# Designing a minibinder against BolA, mutation by mutation

A tyrosine stands on one of the helices of BolA, the stress-induced morphogen from Pseudomonadota, in a site otherwise rich in histidines. That site is the target of our 94-residue minibinder.

Target sequence: MVTSEDIKQRLETALDAEVEVIDESHLHAGHEGAKSGGRHYRVKLKSARFNGLRTLARHRLVYDALAEWMKKEIHALAIDSTEDSTEDA

Starting binder: SNSPQVLVIPLYDDDITEEEVRNAVRYVVSLLRESREVRLLIVLEDVEDYEEAFRFISRGFKRFLRENGLREDRDIKLRERREGDALLFILRKR

The predicted pose of the binder on its target:
């Protein structure tokens, strides 16, 4: 079973990032979504790896880091990415 | 933050249903309350017919946006772009 801490550690390592993970599953559990069993997470990341990247490219970095979990453990992923312009990528 | 909100949803072939498209729209609508721009990337996994799936998702997405009171030509700008195995929706408040 994948946890918020697992997601945090994976993203920190893969993207050399400052990461906060928020389980938002409860915000979507009140209707049809509760039956799916999948988790909804928000990830807030700050990394120089995002410097100069457009949103879609940042998506791909995050998705690729979590790819083995994105089908069964993570149903939806909200991404809030921030460049770290004080450091070179 | 004023940055666009980005949402990624993986869907398997047997999860491409009106219920899942409606759930995606609800999430987008929720994010639009707090942001002027939402980008939704729906990544299709193990899909037998990608063109049929894209059309199903696109039609459903537009219909459910309208059912949630969001008109494309009045309330939001909607752009749709196919990206390999994914469908990208970009929604911006007018």

However plausible they look, all the structures and binding effects here are computed, and none is measured.

At the start, the binder's first strand runs alongside a BolA strand, with V6 and V8 making backbone hydrogen bonds to the target's I79 and L77. On the binder's second strand, L41 rests against BolA's L56, while V43 and E45 meet that tyrosine, Y63. From the first helix, binder Y27 nestles against the target's H28, H40 and A76.

Each step mutates the best binder so far, called the parent, and is compared with it.

## Step 1: I9F+R26K

Is I9F+R26K predicted to outperform the parent at binding?

Result: No, it underperforms. On the first strand, I9 lies against BolA's A76, and the larger phenylalanine reaches H75 as well. In the first helix, lysine loses the contact R26 has with target H31, and binder Y27 gives up its hydrogen bond to target E24, though it gains contact with H75. Either mutation could be responsible, and neither is kept.

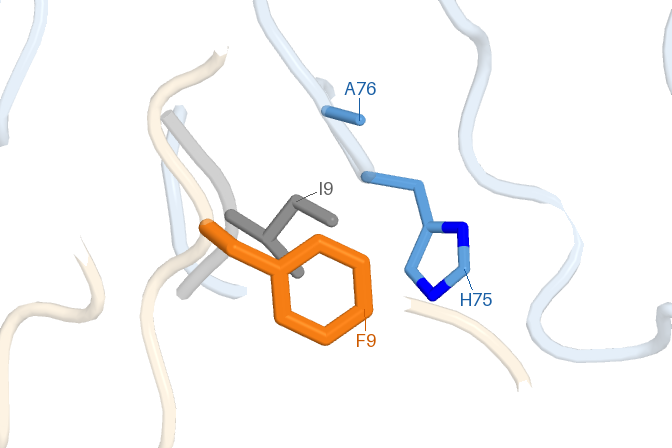
I9F beside target H75 and A76, with the old side chain gray, the new one orange and the target's residues blue. Throughout, dashed lines are the polar contacts of just the one model drawn; the description keeps to bonds found in a majority of the models.

## Step 2: L41E+V43R

How is predicted binding affected by L41E+V43R?

Result: Negatively. These second-strand residues cover BolA's L56 and Y63, and with both charged, the binder has no reliable placement. Charged groups are costly to take out of water, which may make them poor partners for this greasy helix face.

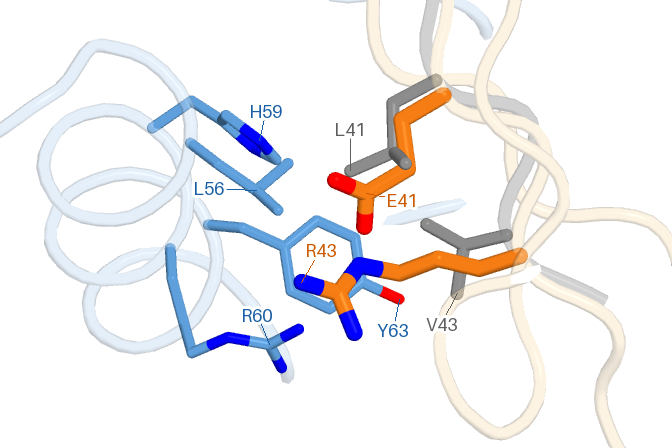
L41E+V43R with target L56, H59, R60 and Y63.

## Step 3: P10E+L31I

Would P10E+L31I be expected to raise or lower binding relative to the parent?

Result: Lower it, most likely. The first strand's P10 sits against target M70, while L31 in the first helix only grazes target R42. The variant's position on BolA is uncertain. A carboxylate beside methionine is a reasonable suspect, but the helix mutation may contribute.

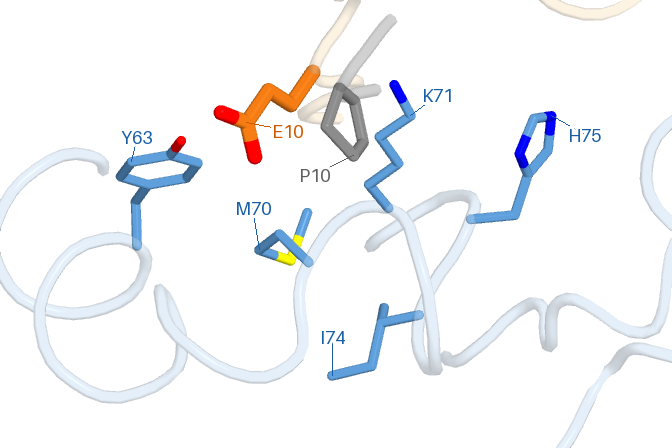
P10E with target Y63, M70, K71, I74 and H75.

## Step 4: I9L

Should the I9L variant outperform the parent at binding?

Result: No, it is predicted to underperform badly. The parent's contact with target A76 gives way to a complex that cannot be modelled with confidence. Leucine has the same atoms as isoleucine but branches farther from the backbone. Branching at the first side-chain carbon favors strands, so shape may matter here more than greasiness.

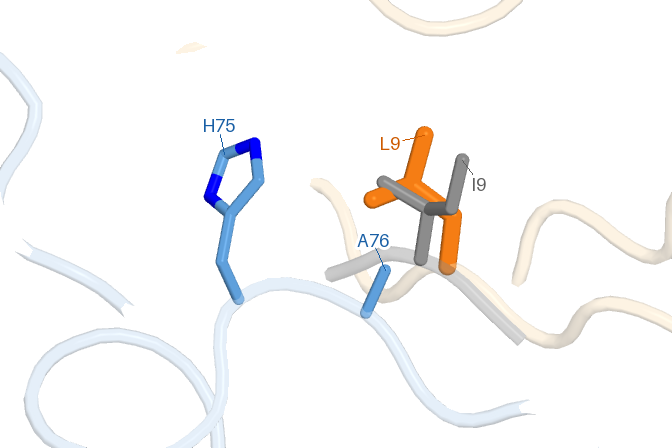
I9L near target H75 and A76.

## Step 5: L7W+P10L

What does L7W+P10L do to modelled binding?

Result: It weakens it. In the parent, these first-strand residues touch BolA's A78 and M70; in the variant, no dependable arrangement emerges. Tryptophan may crowd the paired strands, or losing proline may loosen the backbone. This step cannot separate the two.

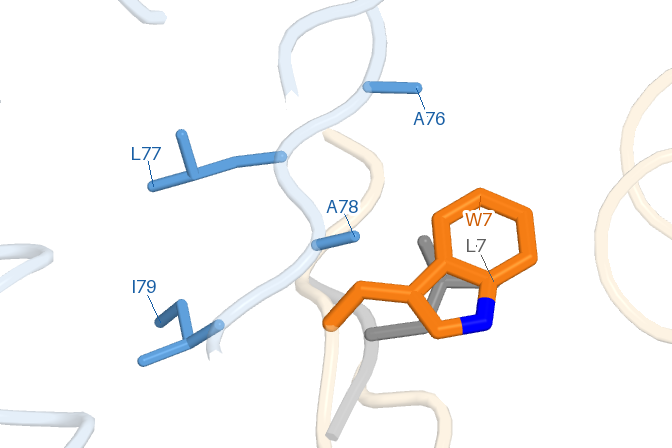
L7W with target A76, L77, A78 and I79.

## Step 6: V8E+E83S

Would we expect V8E+E83S to raise or lower binding?

Result: Lower it, most likely. V8 both pairs with the backbone of target L77 and tucks against H59 and Y63, while E83 on the third strand leans on target L56. The variant finds no convincing fit. Burying a charge at position 8 is a plausible cause, though serine's shorter reach could also matter.

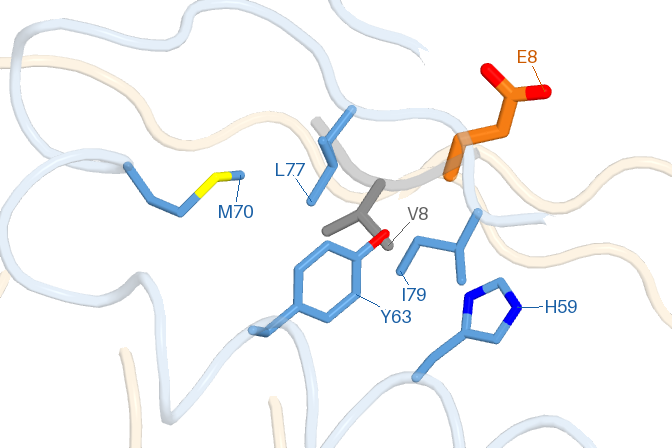
V8E among target H59, Y63, M70, L77 and I79.

## Step 7: E45D

Does E45D outperform the parent in predicted binding?

Result: No, it underperforms. E45, on the second strand, hydrogen-bonds to target Y63, whereas aspartate merely brushes K71. Binder I9 also loses target A76, and binder E20 loses its hydrogen bond to H75. With the charge unchanged, the likely lesson is reach: aspartate is one carbon shorter.

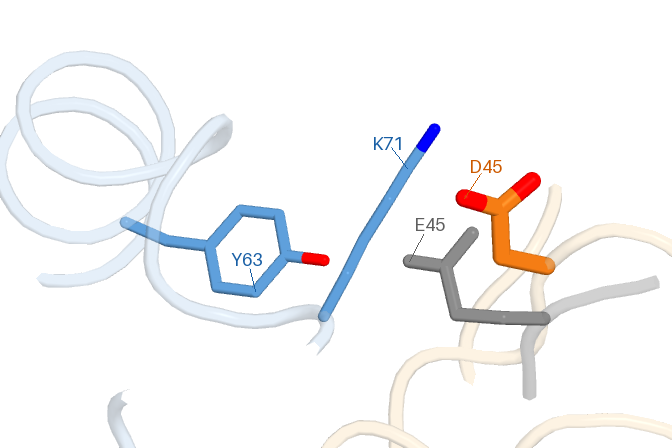
E45D with target Y63 and K71.

## Step 8: Y12K+L41F

How is computed binding affected by Y12K+L41F?

Result: Positively. On the second strand, L41 contacts only target L56, while phenylalanine spreads across T55, L56 and H59. On the first strand, lysine retains little of Y12's contact with target K71, and V6 slips off target H59. The ring's broader coverage of the helix is an attractive explanation, but the credit belongs to the pair. Both mutations enter the new parent.

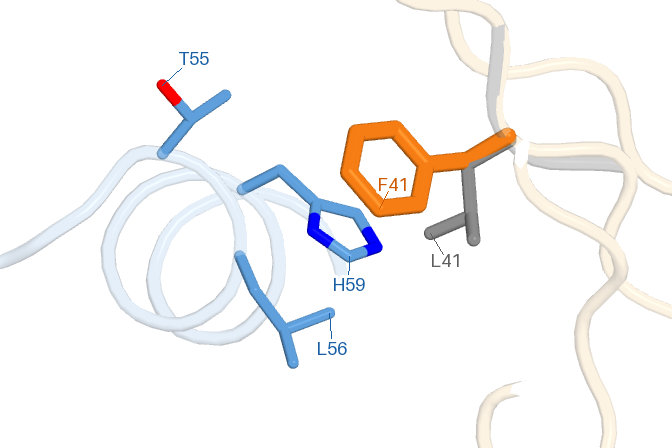
L41F against target T55, L56 and H59.

## Step 9: I9M

Relative to this new parent, should I9M raise or lower binding?

Result: Lower it sharply, according to the prediction. I9 now only skims BolA's H75 and A76. Methionine settles against A76, and binder Y27 gains a hydrogen bond to H75, but binder V6 and F41 both lose target T55. As with leucine, removing isoleucine's branch may disturb how the strand sits. We keep I9.

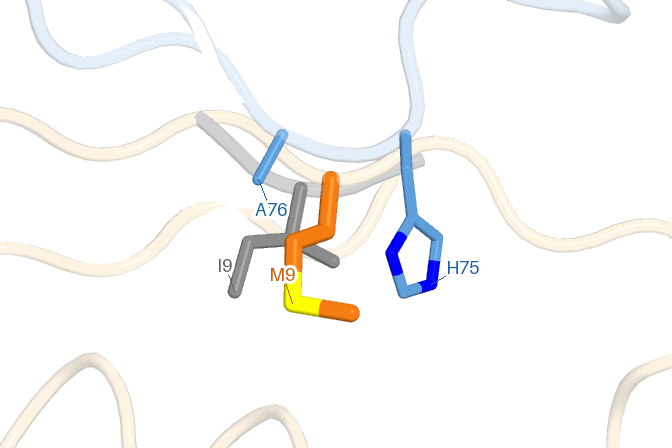
I9M beside target H75 and A76.

## Step 10: I9S+Y27S

Is I9S+Y27S expected to outperform the parent at binding?

Result: No, it falls far short, and its placement is unresolved. Serine is too small to replace the Y27 ring, which lies against target H28, H40 and A76 and hydrogen-bonds to E24. Position 9 also loses its branched side chain, so the damage could come from helix, strand or both.

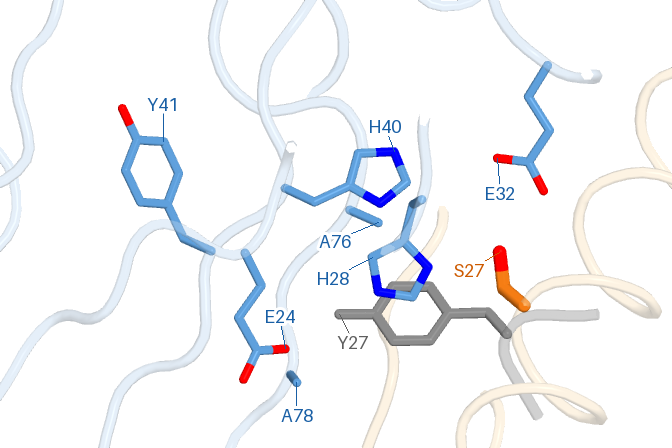
Y27S with target residues including E24, H28, H40 and A76.

## Step 11: F41N

How does predicted binding respond to F41N?

Result: Very negatively. A small polar amide replaces the ring covering BolA's T55, L56 and H59, and the binder no longer docks in a trustworthy way. This single mutation suggests that the patch needs a broad nonpolar partner.

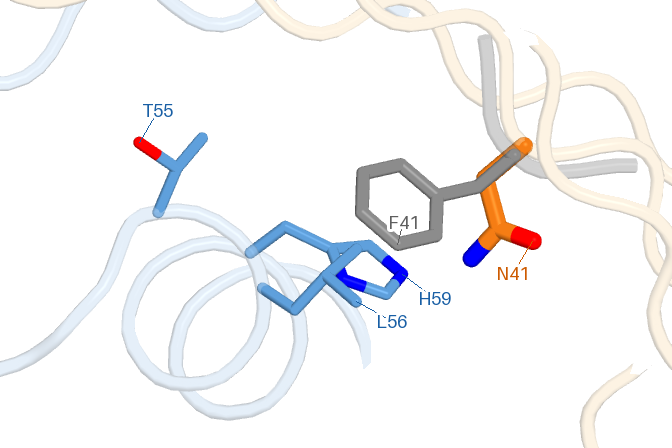
F41N facing target T55, L56 and H59.

## Step 12: R39H

Would R39H be expected to raise or lower binding?

Result: Raise it substantially, most likely. At this second-strand position, arginine and histidine both press against target T55 and hydrogen-bond to it, so the contacts do not explain the gain. Perhaps the compact, mostly neutral ring does the job with less flexibility to surrender. H39 joins the parent.

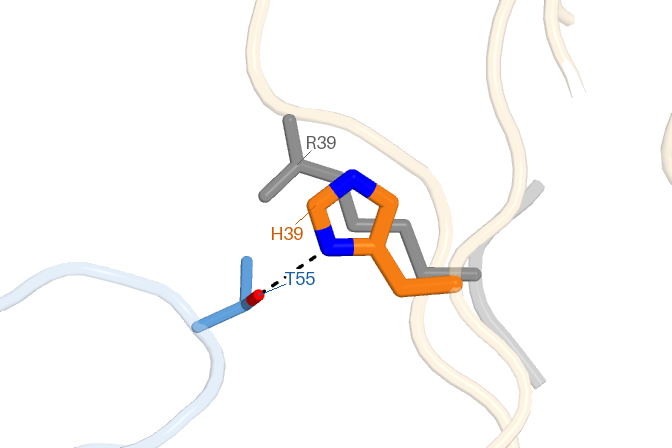
R39H beside target T55.

## Step 13: E19M+F41L

Does E19M+F41L outperform the parent in modelled binding?

Result: No, it underperforms by a wide margin. In the first helix, methionine fails to hold E19's contact with target G33. Leucine at 41 keeps target H59 but drops T55 and L56, and binder H39 loses its hydrogen bond to T55. Reduced coverage of the helix probably hurts, although E19M may share the blame.

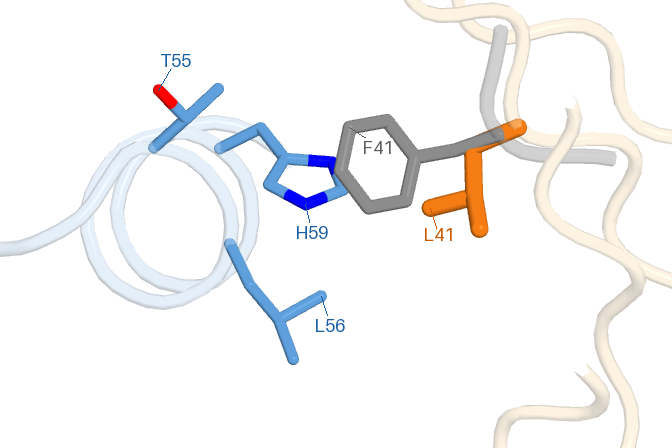
F41L with target T55, L56 and H59.

## Step 14: V6F

How is expected binding affected by V6F?

Result: Very negatively. Phenylalanine preserves valine's contacts with target T55 and I79, including the backbone bond, and adds H59. But binder F41 loses T55. The two rings may be competing for one patch, so an added contact need not be a gain.

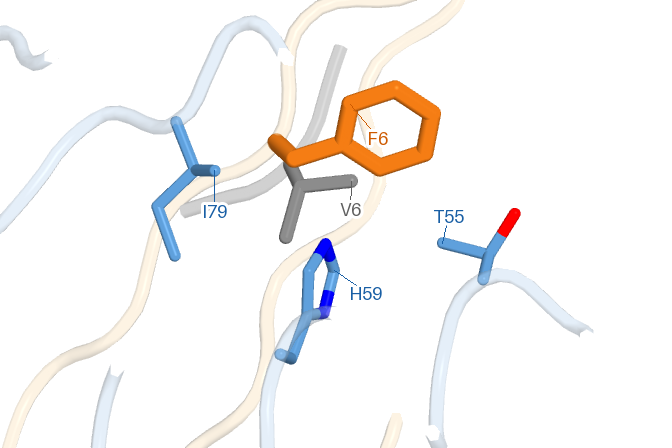
V6F with target T55, H59 and I79.

## Step 15: K12W

Should K12W raise or lower binding relative to the parent?

Result: Lower it, the prediction says. In this parent, K12 hydrogen-bonds to the backbone of target K71. Tryptophan trades that bond for packing against M70 and K71, while binder H39 loses T55 and binder E45 loses K71. A bulky ring at this end of the strand may shift the binder as a whole.

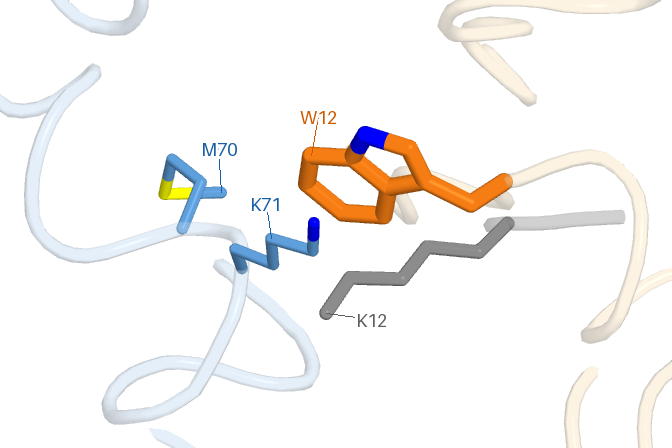
K12W near target M70 and K71.

## Step 16: Q5R

Is Q5R predicted to outperform the parent at binding?

Result: No, it does far worse. Early in the first strand, Q5 hydrogen-bonds to BolA's R42. Arginine instead puts one positive charge near another, which probably repels. Binder E34 gains a salt bridge to R42, but target T55 loses its contact with V6 and its hydrogen bond to H39.

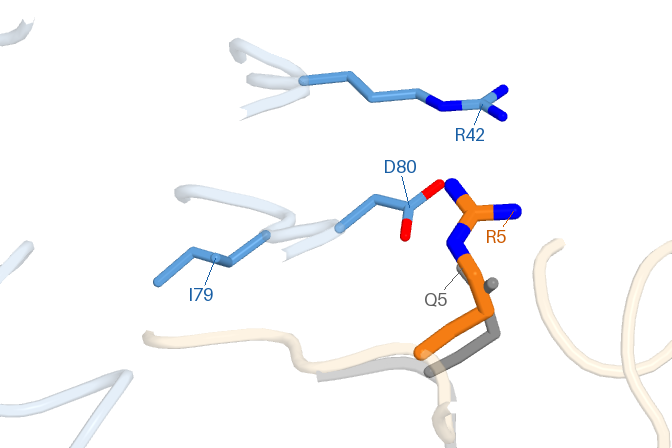
Q5R with target R42, I79 and D80.

## Step 17: Y27F+F41Y

What happens to computed binding with Y27F+F41Y?

Result: It drops steeply. Without its hydroxyl, the ring at 27 still meets target H28, H40 and A76. With a hydroxyl added, the ring at 41 keeps target L56 and H59 but leaves T55, which also loses V6 and the hydrogen bond from H39. This points toward position 41, without clearing Y27F.

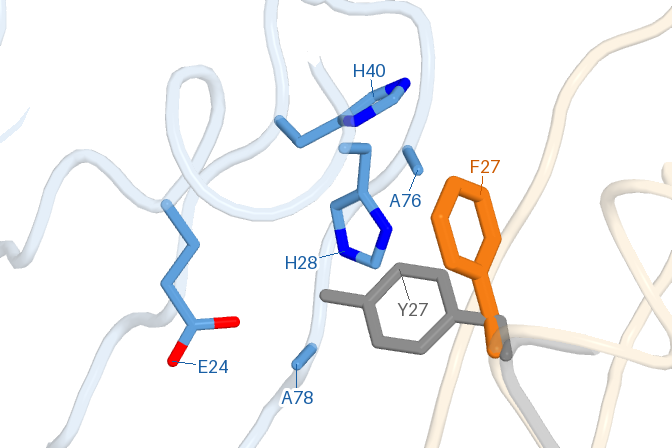
Y27F among target E24, H28, H40, A76 and A78.

## Step 18: P10V+E83D

Would we expect P10V+E83D to raise or lower binding?

Result: Lower it greatly, most likely. Valine keeps proline's contact with target M70 and, having a backbone NH, can hydrogen-bond to H75. Aspartate exchanges E83's contact with target L56 for a salt bridge to R60. Meanwhile, binder V6, V8 and Y27 lose target T55, H59 and H40, respectively. The new polar bonds may come at the expense of established packing.

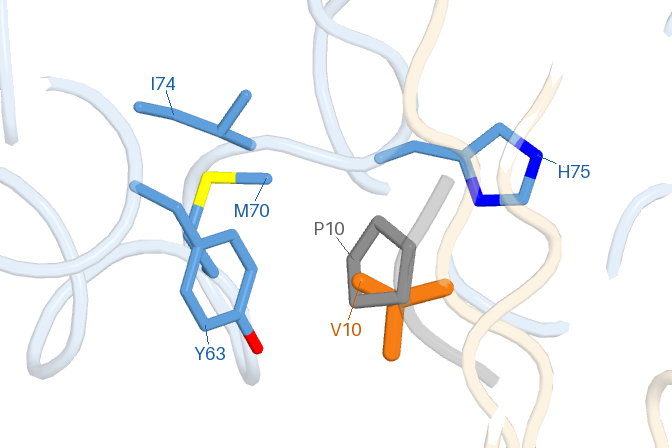
P10V with target Y63, M70, I74 and H75.

## Step 19: P10V+E83L

Does P10V+E83L outperform the parent in predicted binding?

Result: No, it underperforms heavily. V10 again bonds to target H75, while L83 hardly reaches target L56. Binder V6 and F41 lose T55, and H39 loses its hydrogen bond there. The shared P10V is a natural suspect, but both variants also remove E83. The parent stands.

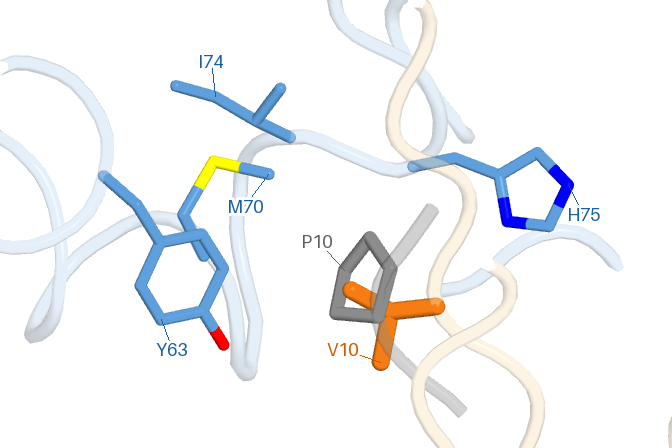
P10V, here from the variant carrying E83L, with target Y63, M70, I74 and H75.

## The resulting design

The best design is the one from step 12, carrying Y12K+R39H+L41F. It is predicted to bind far better than the start, with a confidently modelled interface.

Final binder: SNSPQVLVIPLKDDDITEEEVRNAVRYVVSLLRESREVHLFIVLEDVEDYEEAFRFISRGFKRFLRENGLREDRDIKLRERREGDALLFILRKR

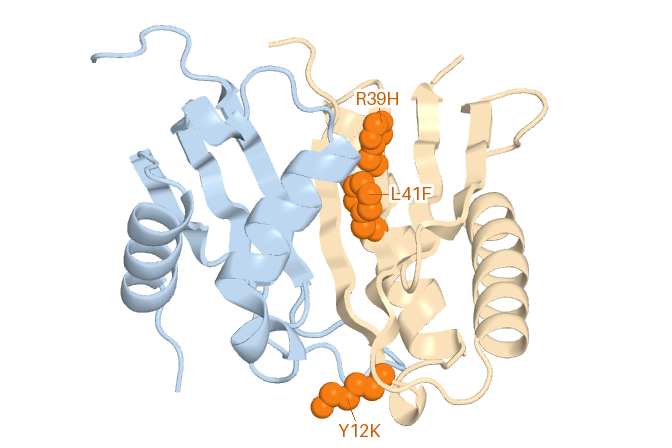
The whole final complex, with the target pale blue, the binder pale orange and the side chains that differ from the start as orange spheres.

## What BolA wants from a binder

The predictions favor a strand paired with BolA's L77 and I79, carrying compact nonpolar side chains: valine at binder positions 6 and 8, leucine at 7, isoleucine at 9 and proline at 10. Isoleucine is preferred even though it makes little direct contact. Toward the strand's ends, they favor neutral Q5 facing target R42, and slender K12 reaching the backbone of target K71.

Against the target helix bearing T55, L56 and H59, the favored arrangement is phenylalanine at binder position 41, with histidine at 39 hydrogen-bonding to T55. Many weaker variants lose contact with that threonine. Target Y63 is served by nonpolar V43 and a full-length glutamate at 45. Binder Y27 supplies a ring for target H28 and H40, with E19, R26 and E83 adding peripheral contacts, though none of these four is tested alone.

The predictions argue against a positive charge beside target R42, bulky rings at binder positions 6 and 12, and a small polar residue at 41. Less directly, they disfavor charges at 8, 10, 41 and 43. Above all, they favor keeping the existing packing together over adding a contact that disrupts it.